# Nanobody designs against a Puccinia striiformis secreted protein

The target was a secreted protein from the stripe rust fungus Puccinia striiformis. Its site combined an aspartate-rich loop, a cluster of aromatic side chains and a neighbouring strand with polar residues.

Target sequence: MNFSSFSMMLILGLIHCGATYARFPCNNPAYPGPHQATCSRPMKPSDFDPDFPPKKRERWMKSMSIVAPAKPSGGHLTCEHVSIDGHPSEKDKCCKFPKPLEAGNHDNYFNSILATLCYNA

Starting nanobody: QVKLQESGGGLVQPGESLTLSCAVSVRLFSSYTLGWYRQAPGKQREMVASIPNGGSPTYLDSVKGRFTVSRDNTKNTVKLQMNSLKPEDTAIYYCNADPGYSSGSGGYWGQGTQVTVSS

Here is the predicted structure of the unmutated complex.
């Protein structure tokens, strides 16, 4: 089976990257001021310490997200292929955090707080 | 394994300063309220300072204006700057990371660091 994997991977990668990247940077004029290109995903069970209280874990699983900075790719920022602490990013956001997220780090926020800090990219 | 490790304790004279630091290995650090508690011999543990994420610190009345709590969410640390130390500040100081807003009776605790203020 000698399917041209390199050419197919390039075509698929370019299609996904092109469509995704058109919505970064964070320059929506309805939301003035600098926003950080941010990737987010919902909580996963692996995000919790093993002895974290079970009832609080259930509540946080439903109400919290993990965020990380978008990564540079080809002169643009993207969340494509971004992994946040072992799990893929699911949403692109433009956020005005009190302190910008640092590259290589991630943080967690309640979804109600993210809604006040961010707009969808 | 979650670990809270205090440092910066020691023996000082009245009026001197110390900075306590705590390295906190919890996941989801930004969602914890961090605090410093102390226990003097024969006394119950008392809250000295508490700092929620994004909120105003709270202090024991007797340390207000002398102690300052701060947190660094990128380094997972909480610090207590203790100025104008008095003999009555002598205690074991404990770091706490509490996932709730209720008191420091829950959550994770460090092993403590001794602070002794004596002439």
């Amino acid at each position: 089976m000698n399917f041209s994997s390199f050419s197919m991977m390039l075509i698929l990668g370019l299609i996904h990257c092109g469509a995704t990247y058109a919505r970064f940077p964070c320059n929506n004029p309805a939301y003035p001021g600098p926003h950080q290109a941010t990737c987010s995903r919902p909580m996963k069970p692996s995000d919790f310490d093993p002895d974290f209280p079970p009832k609080k874990r259930e509540r946080w699983m439903k109400s919290m997200s993990i965020v990380a900075p978008a990564k540079p790719s080809g002169g643009h920022l993207t969340c494509e292929h971004v992994s946040i602490d072992g799990h893929p990013s699911e949403k692109d956001k433009c956020c005005k955090f009190p302190k910008p997220l640092e590259a290589g780090n991630h943080d967690n926020y309640f979804n109600s707080i993210l809604a006040t800090l961010c707009y969808n990219a | 394994q979650v670990k809270l490790q205090e440092s910066g304790g020691g023996l000082v004279q009245p009026g001197e300063s110390l900075t306590l630091s705590c390295a906190v290995s919890v996941r989801l650090f930004s969602s914890y309220t961090l605090g410093w508690y102390r226990q003097a011999p024969g006394k119950q543990r008392e809250m000295v300072a508490s700092i929620p994420n994004g909120g105003s610190p709270t202090y024991l009345d007797s340390v207000k204006g002398r102690f300052t709590v701060s947190r660094d969410n990128t380094k997972n640390t909480v610090k207590l700057q203790m100025n104008s130390l008095k003999p009555e500040d002598t205690a074991i100081y404990y770091c706490n990371a509490d996932p709730g807003y209720s008191s420091g009776s829950g959550g994770y605790w460090g092993q403590g660091t001794q602070v002794t203020v004596s002439s």

Residues are numbered sequentially along each chain, not by an antibody scheme. All structures and binding outcomes here were computed, with no affinity measurements behind them.

In the starting model, the nanobody engaged mainly through CDR1, with support from Pro99 and Tyr108 in CDR3 and Val2 in the framework. Each design changed the parent sequence, meaning the best nanobody up to that point.

## 1. V26S and Y108H

Together, V26S and Y108H were predicted to weaken binding greatly. CDR1 Val26 had only grazed target Asp49, whereas binder Tyr108 had packed against and hydrogen-bonded to target Asp51. The shorter histidine may have failed to reach that partner, but no reliable pose emerged to show it.

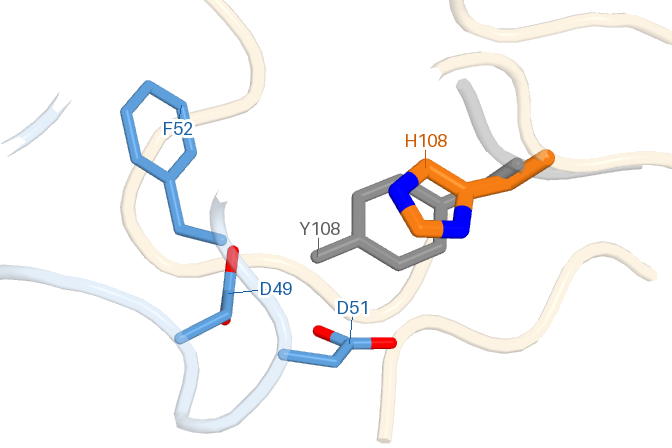
Y108H near target Asp49, Asp51 and Phe52, with the old side chain gray, the new one orange and target residues blue. The close-ups each come from a single predicted structure, whose polar contacts are dashed; the text follows the consensus of the predictions, so the two can differ.

## 2. S30P and Y32R

The CDR1 changes S30P and Y32R sharply weakened predicted binding and left the pose uncertain. Binder Ser30 had hydrogen-bonded to target Asp107, and binder Tyr32 had rested against target Phe52. Proline has no hydroxyl to offer, and a charged arginine was probably a poor substitute for a ring.

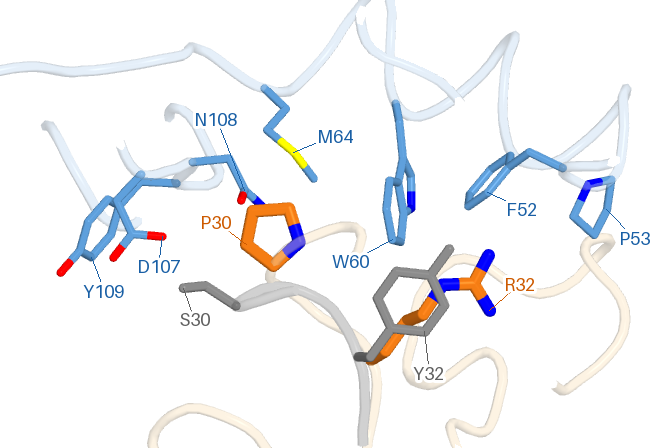
Y32R and S30P, overlaid on the parent pose, near target Phe52, Trp60 and Asp107.

## 3. R27L and P99L

With R27L and P99L, binding was predicted to weaken substantially. Binder Arg27 had lain along target Asp47, Phe48 and Asp49 and formed a salt bridge to target Asp85. Binder Pro99 had nestled against target Phe52, Lys56 and Trp60. Leucine supplies neither arginine's charge nor proline's rigidity, which may explain why no dependable complex was found.

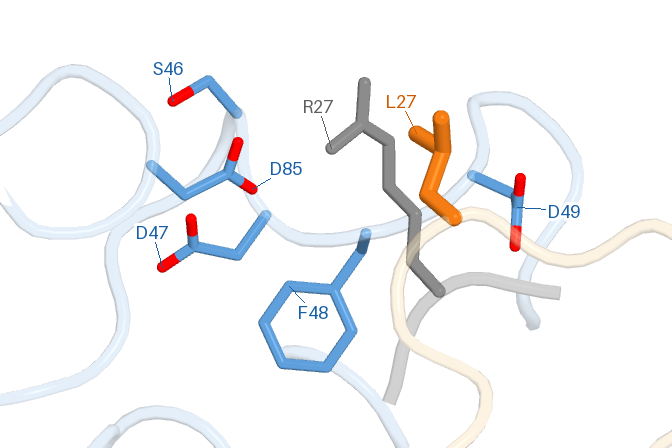
R27L beside target Asp47, Phe48, Asp49 and Asp85.

## 4. R27W, S31A and G100N

Predicted binding weakened severely with R27W, S31A and G100N, and the nanobody could not be placed reliably. Tryptophan removed a positive charge facing the target's aspartates, while alanine removed the hydroxyl of binder Ser31, which had hydrogen-bonded to target Asn108. CDR3 Gly100 had only brushed target Lys56, though its flexibility may have mattered.

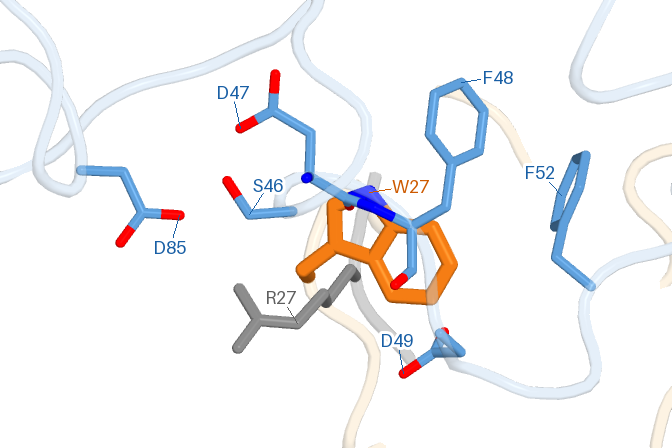
R27W, overlaid on the parent pose, near target Asp47, Asp49 and Asp85.

## 5. L28P, S30V and Y32F

Combining L28P, S30V and Y32F was predicted to weaken binding markedly. Binder Leu28 had fitted among target Met43, Phe48, Trp60 and Asn108. Proline probably filled that space poorly, and valine could not replace serine's hydrogen bond to target Asp107. Without a trustworthy pose, the part played by Y32F was unclear.

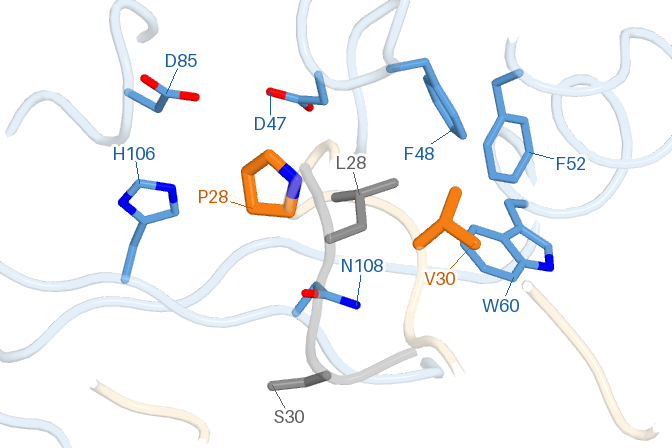
L28P and S30V, overlaid on the parent pose, near target Phe48, Trp60 and Asn108.

## 6. R27Y and S30T

R27Y with S30T weakened predicted binding by a wide margin and gave no convincing pose. Threonine kept a hydroxyl, but tyrosine could not reproduce the salt bridge to target Asp85. Lost charge was a plausible cause, as was crowding by threonine's extra methyl group.

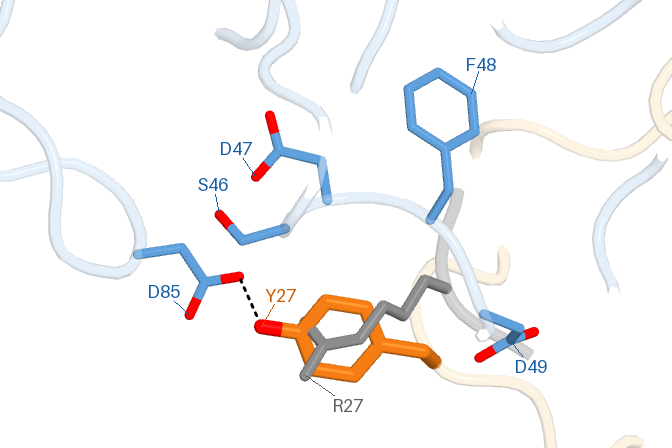
R27Y beside target Asp47, Phe48, Asp49 and Asp85.

## 7. S30G, S31I and Y108A

The design carrying S30G, S31I and Y108A was predicted to weaken binding. The replaced residues had hydrogen-bonded to target Asp107, Asn108 and Asp51, respectively. None of their replacements carried a hydroxyl, which probably contributed, although the new pose was too uncertain to interpret.

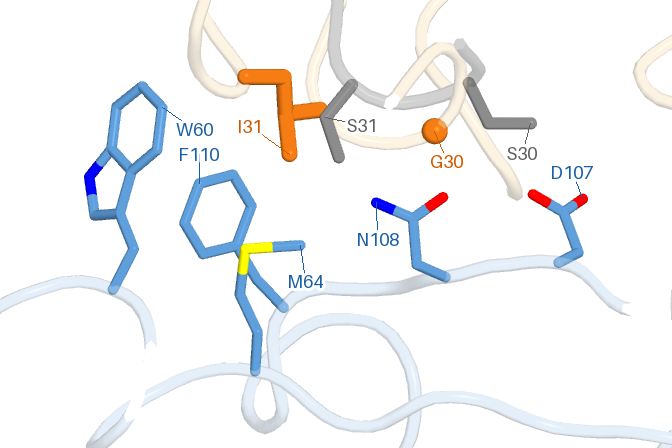
S31I and S30G near target Trp60, Asp107 and Asn108.

## 8. L34M and G106D

L34M in CDR1 and G106D in CDR3 were predicted to weaken binding drastically. Neither original residue had touched the target consistently, and the design had no reliable pose, so contacts did not explain the loss.

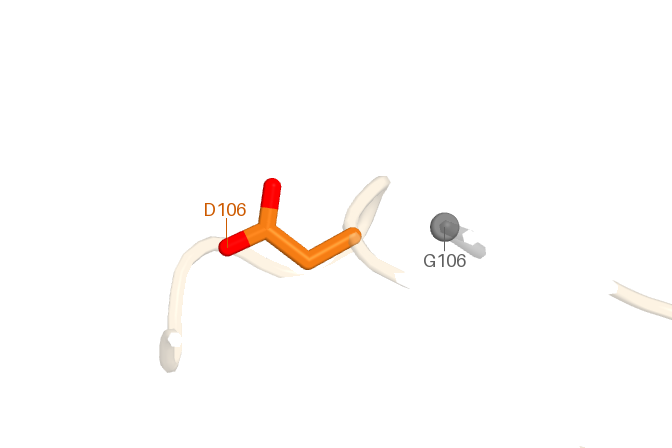
G106D, with no target residue close enough to draw.

## 9. Y32F and G54L

Together, Y32F and G54L were predicted to strengthen binding, and this design became the parent sequence. Binder Phe32 kept the contact with target Phe52 and added one with target Trp60. In CDR2, where glycine had made no lasting contact, Leu54 reached target Ile113. Both changes put nonpolar surface against nonpolar partners, so either could have supplied the gain.

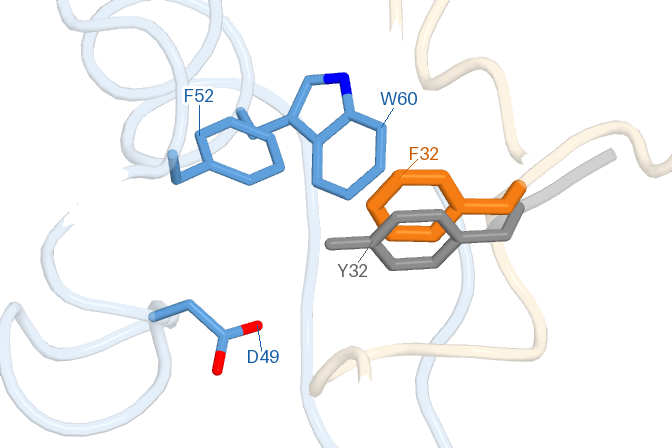
Y32F beside target Asp49, Phe52 and Trp60.

## 10. R27N, F29H and Y101S

Predicted binding became far weaker with R27N, F29H and Y101S, and no credible pose remained. In the parent sequence, Arg27 had hydrogen-bonded to the backbone of target Ser46 and stretched along target Asp47 to Asp49, a span probably beyond asparagine. Binder Phe29 had only skimmed target Asn108, and binder Tyr101 had lacked a steady partner.

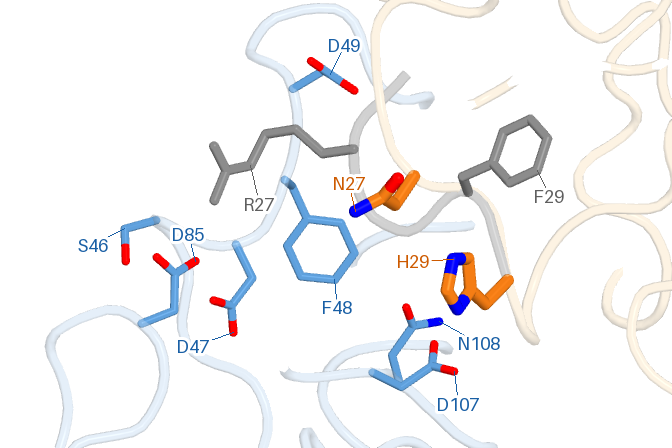
R27N and F29H, overlaid on the parent pose, near target Ser46, Asp49 and Asn108.

## 11. S31G, Y101F and G104S

S31G, Y101F and G104S strengthened predicted binding and were all carried forward. Binder Gly31 gave up serine's packing and its hydrogen bond to target Asn108, keeping only light contacts. Meanwhile, binder Leu28 gained a backbone hydrogen bond to that asparagine and packing against target Asp47, so glycine may have let CDR1 settle differently. Binder Thr74 also gained a hydrogen bond to target Lys99, while binder Arg27 left target Phe48. In CDR3, Phe101 made no steady contact and Ser104 just grazed target Lys56.

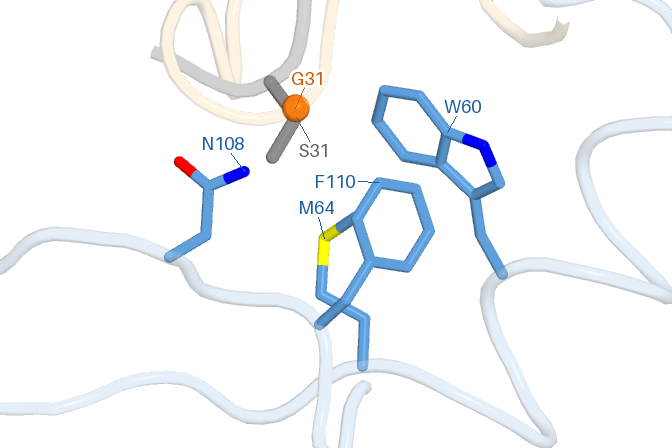
S31G near target Trp60, Met64, Asn108 and Phe110.

## 12. L28F, G106T and Y108R

Introducing L28F, G106T and Y108R was predicted to weaken binding considerably, leaving the pose unresolved. Phenylalanine may have been too bulky for leucine's place beside target Met43, Phe48 and Trp60. Arginine replaced a tyrosine that had hydrogen-bonded to target Asp51 and the backbone of target Phe52. Binder Gly106 had only brushed target Pro53.

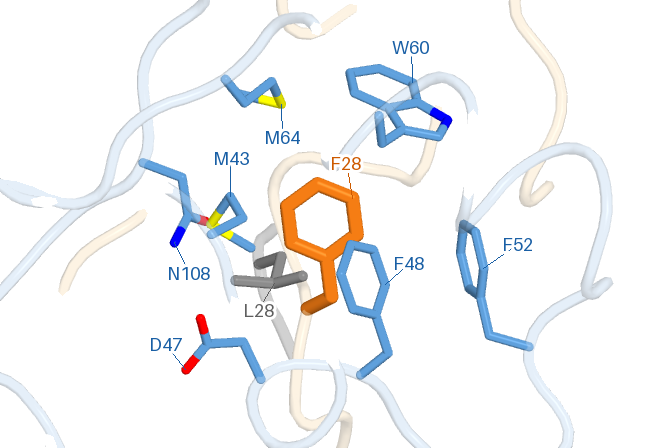
L28F among target Met43, Phe48, Trp60 and Asn108.

## 13. L28H, S30Y and F32Y

The CDR1 changes L28H, S30Y and F32Y greatly weakened predicted binding. Binder Leu28 and Phe32 had both leaned on the target's aromatic cluster, which probably disfavored their more polar replacements. Tyrosine was also much larger than the serine that had bonded to target Asp107. No dependable pose was available to check either explanation.

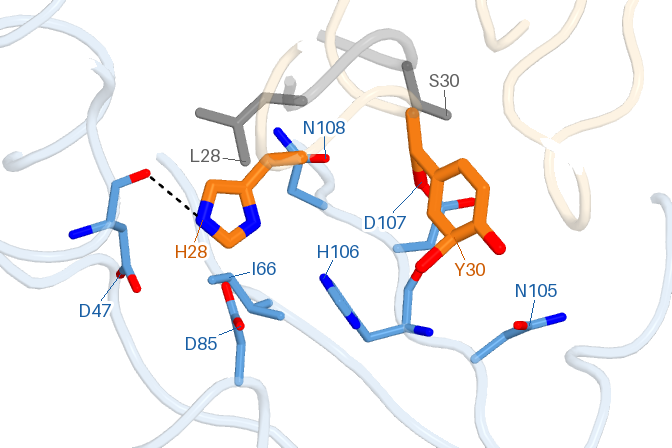
L28H and S30Y near target Asp47, Asp107 and Asn108.

## 14. G31S, F32Y and L54Q

G31S, F32Y and L54Q were predicted to weaken binding sharply. Binder Ser31 recovered its packing and its hydrogen bond to target Asn108, and binder Gln54 still reached target Ile113. However, binder Tyr32 lacked phenylalanine's contact with target Trp60, and binder Pro99 lost a backbone hydrogen bond to that tryptophan. Binder Leu28 and Thr74 also lost contacts. New hydrogen bonds from binder Ser30 to target Asn108 apparently did not compensate.

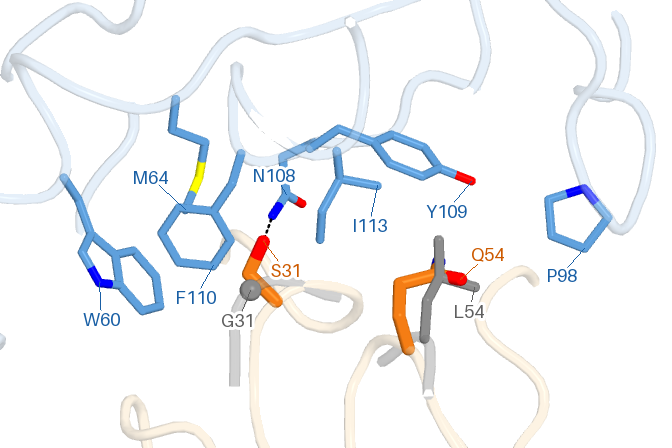
G31S and L54Q near target Trp60, Asn108, Tyr109 and Ile113.

## 15. G55A, D98N and S103D

With G55A in CDR2 and D98N and S103D in CDR3, binding was predicted to strengthen, giving a new parent sequence. None of these positions contacted the target steadily before or after. Instead, binder Leu54 gained packing against target Tyr109, and binder Phe101 against target Pro53 and Lys56, while binder Thr74 lost its bond to target Lys99. The benefit was probably indirect, through loop shape, and could not be assigned to one change.

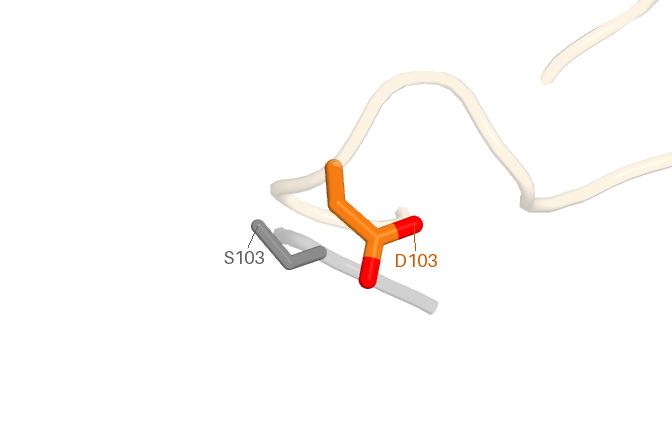
S103D, with the old binder overlaid on the new pose and no target residue close enough to draw.

## 16. R27E, G31D and G100L

Predicted binding weakened steeply with R27E, G31D and G100L, and the pose became unreliable. Glutamate was probably repelled by target Asp47, Asp49 and Asp85, all former partners of the arginine. Aspartate added charge where glycine had lain near target Trp60 and Met64. Leucine may also have disturbed the backbone hydrogen bond from binder Gly100 to target Lys56.

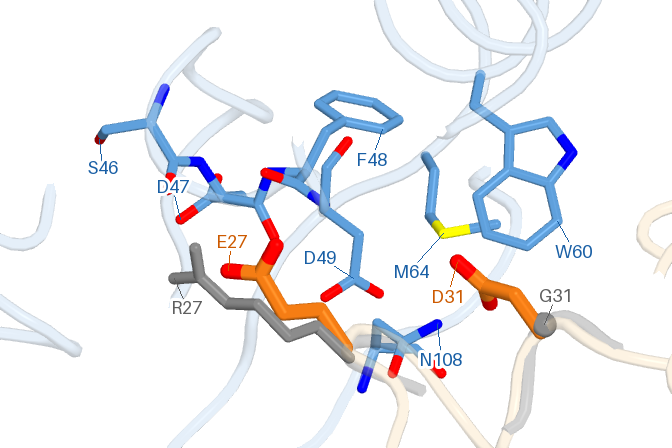
R27E and G31D, overlaid on the parent pose, near target Asp47, Asp49, Trp60 and Asn108.

## 17. S30R, F101R and Y108F

S30R, F101R and Y108F were predicted to weaken binding heavily, with no well-defined pose. Binder Ser30 had fitted against target Asp107 and Asn108, perhaps leaving little room for arginine. Replacing binder Phe101 risked charge repulsion with target Lys56. Y108F kept the ring but removed the hydroxyl that had probably bonded to target Asp51 and the backbone of target Phe52.

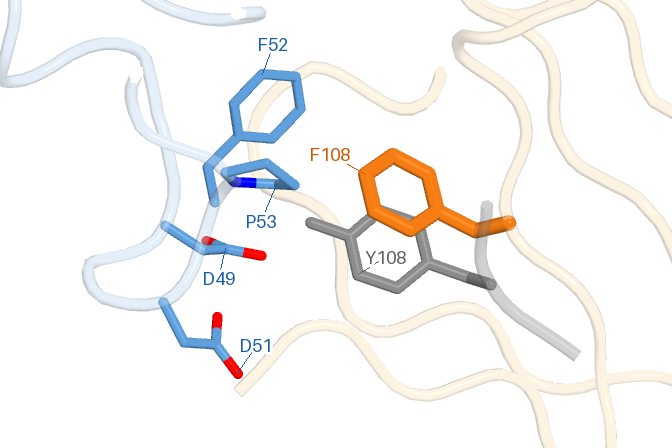
Y108F near target Asp49, Asp51, Phe52 and Pro53.

## The resulting nanobody

Design 15 was the best overall, with predicted binding far stronger than at the start and a confidently modelled interface. It carried S31G, Y32F, G54L, G55A, D98N, Y101F, S103D and G104S.

Final sequence: QVKLQESGGGLVQPGESLTLSCAVSVRLFSGFTLGWYRQAPGKQREMVASIPNLASPTYLDSVKGRFTVSRDNTKNTVKLQMNSLKPEDTAIYYCNANPGFSDSSGGYWGQGTQVTVSS

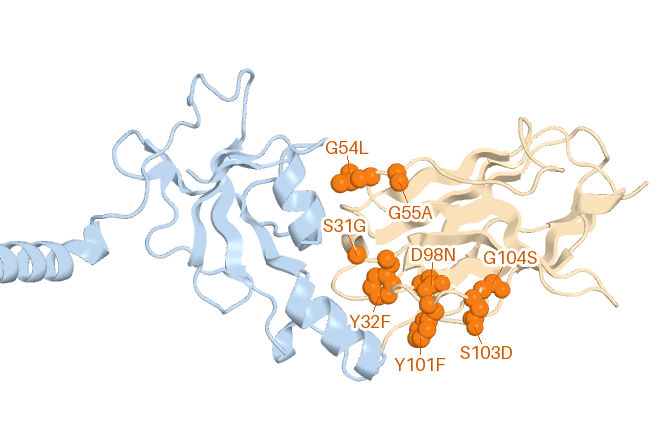
The whole final complex, with the target pale blue, the binder pale orange and side chains that differ from the start as orange spheres.

## What the target wants from a binder

The predictions favored nonpolar side chains against the target's aromatic cluster of Phe48, Phe52 and Trp60, supplied by binder Leu28, Phe32 and Pro99. Binder Leu54 extended this packing to target Pro98 and Tyr109, and binder Phe101 to target Pro53 and Lys56.

Around that core, they favored a long, positive side chain at binder position 27 for the target's aspartates, a small hydroxyl-bearing one at 30 for target Asp107, and tyrosine at 108 for target Asp51. Glycine suited binder positions 31, 100 and 106.

The predictions disfavored designs that removed the positive charge at binder position 27, replaced its Leu28, Ser30 or Tyr108, or made its position 32 more polar. Because every design combined changes, these preferences at single positions remain inferences.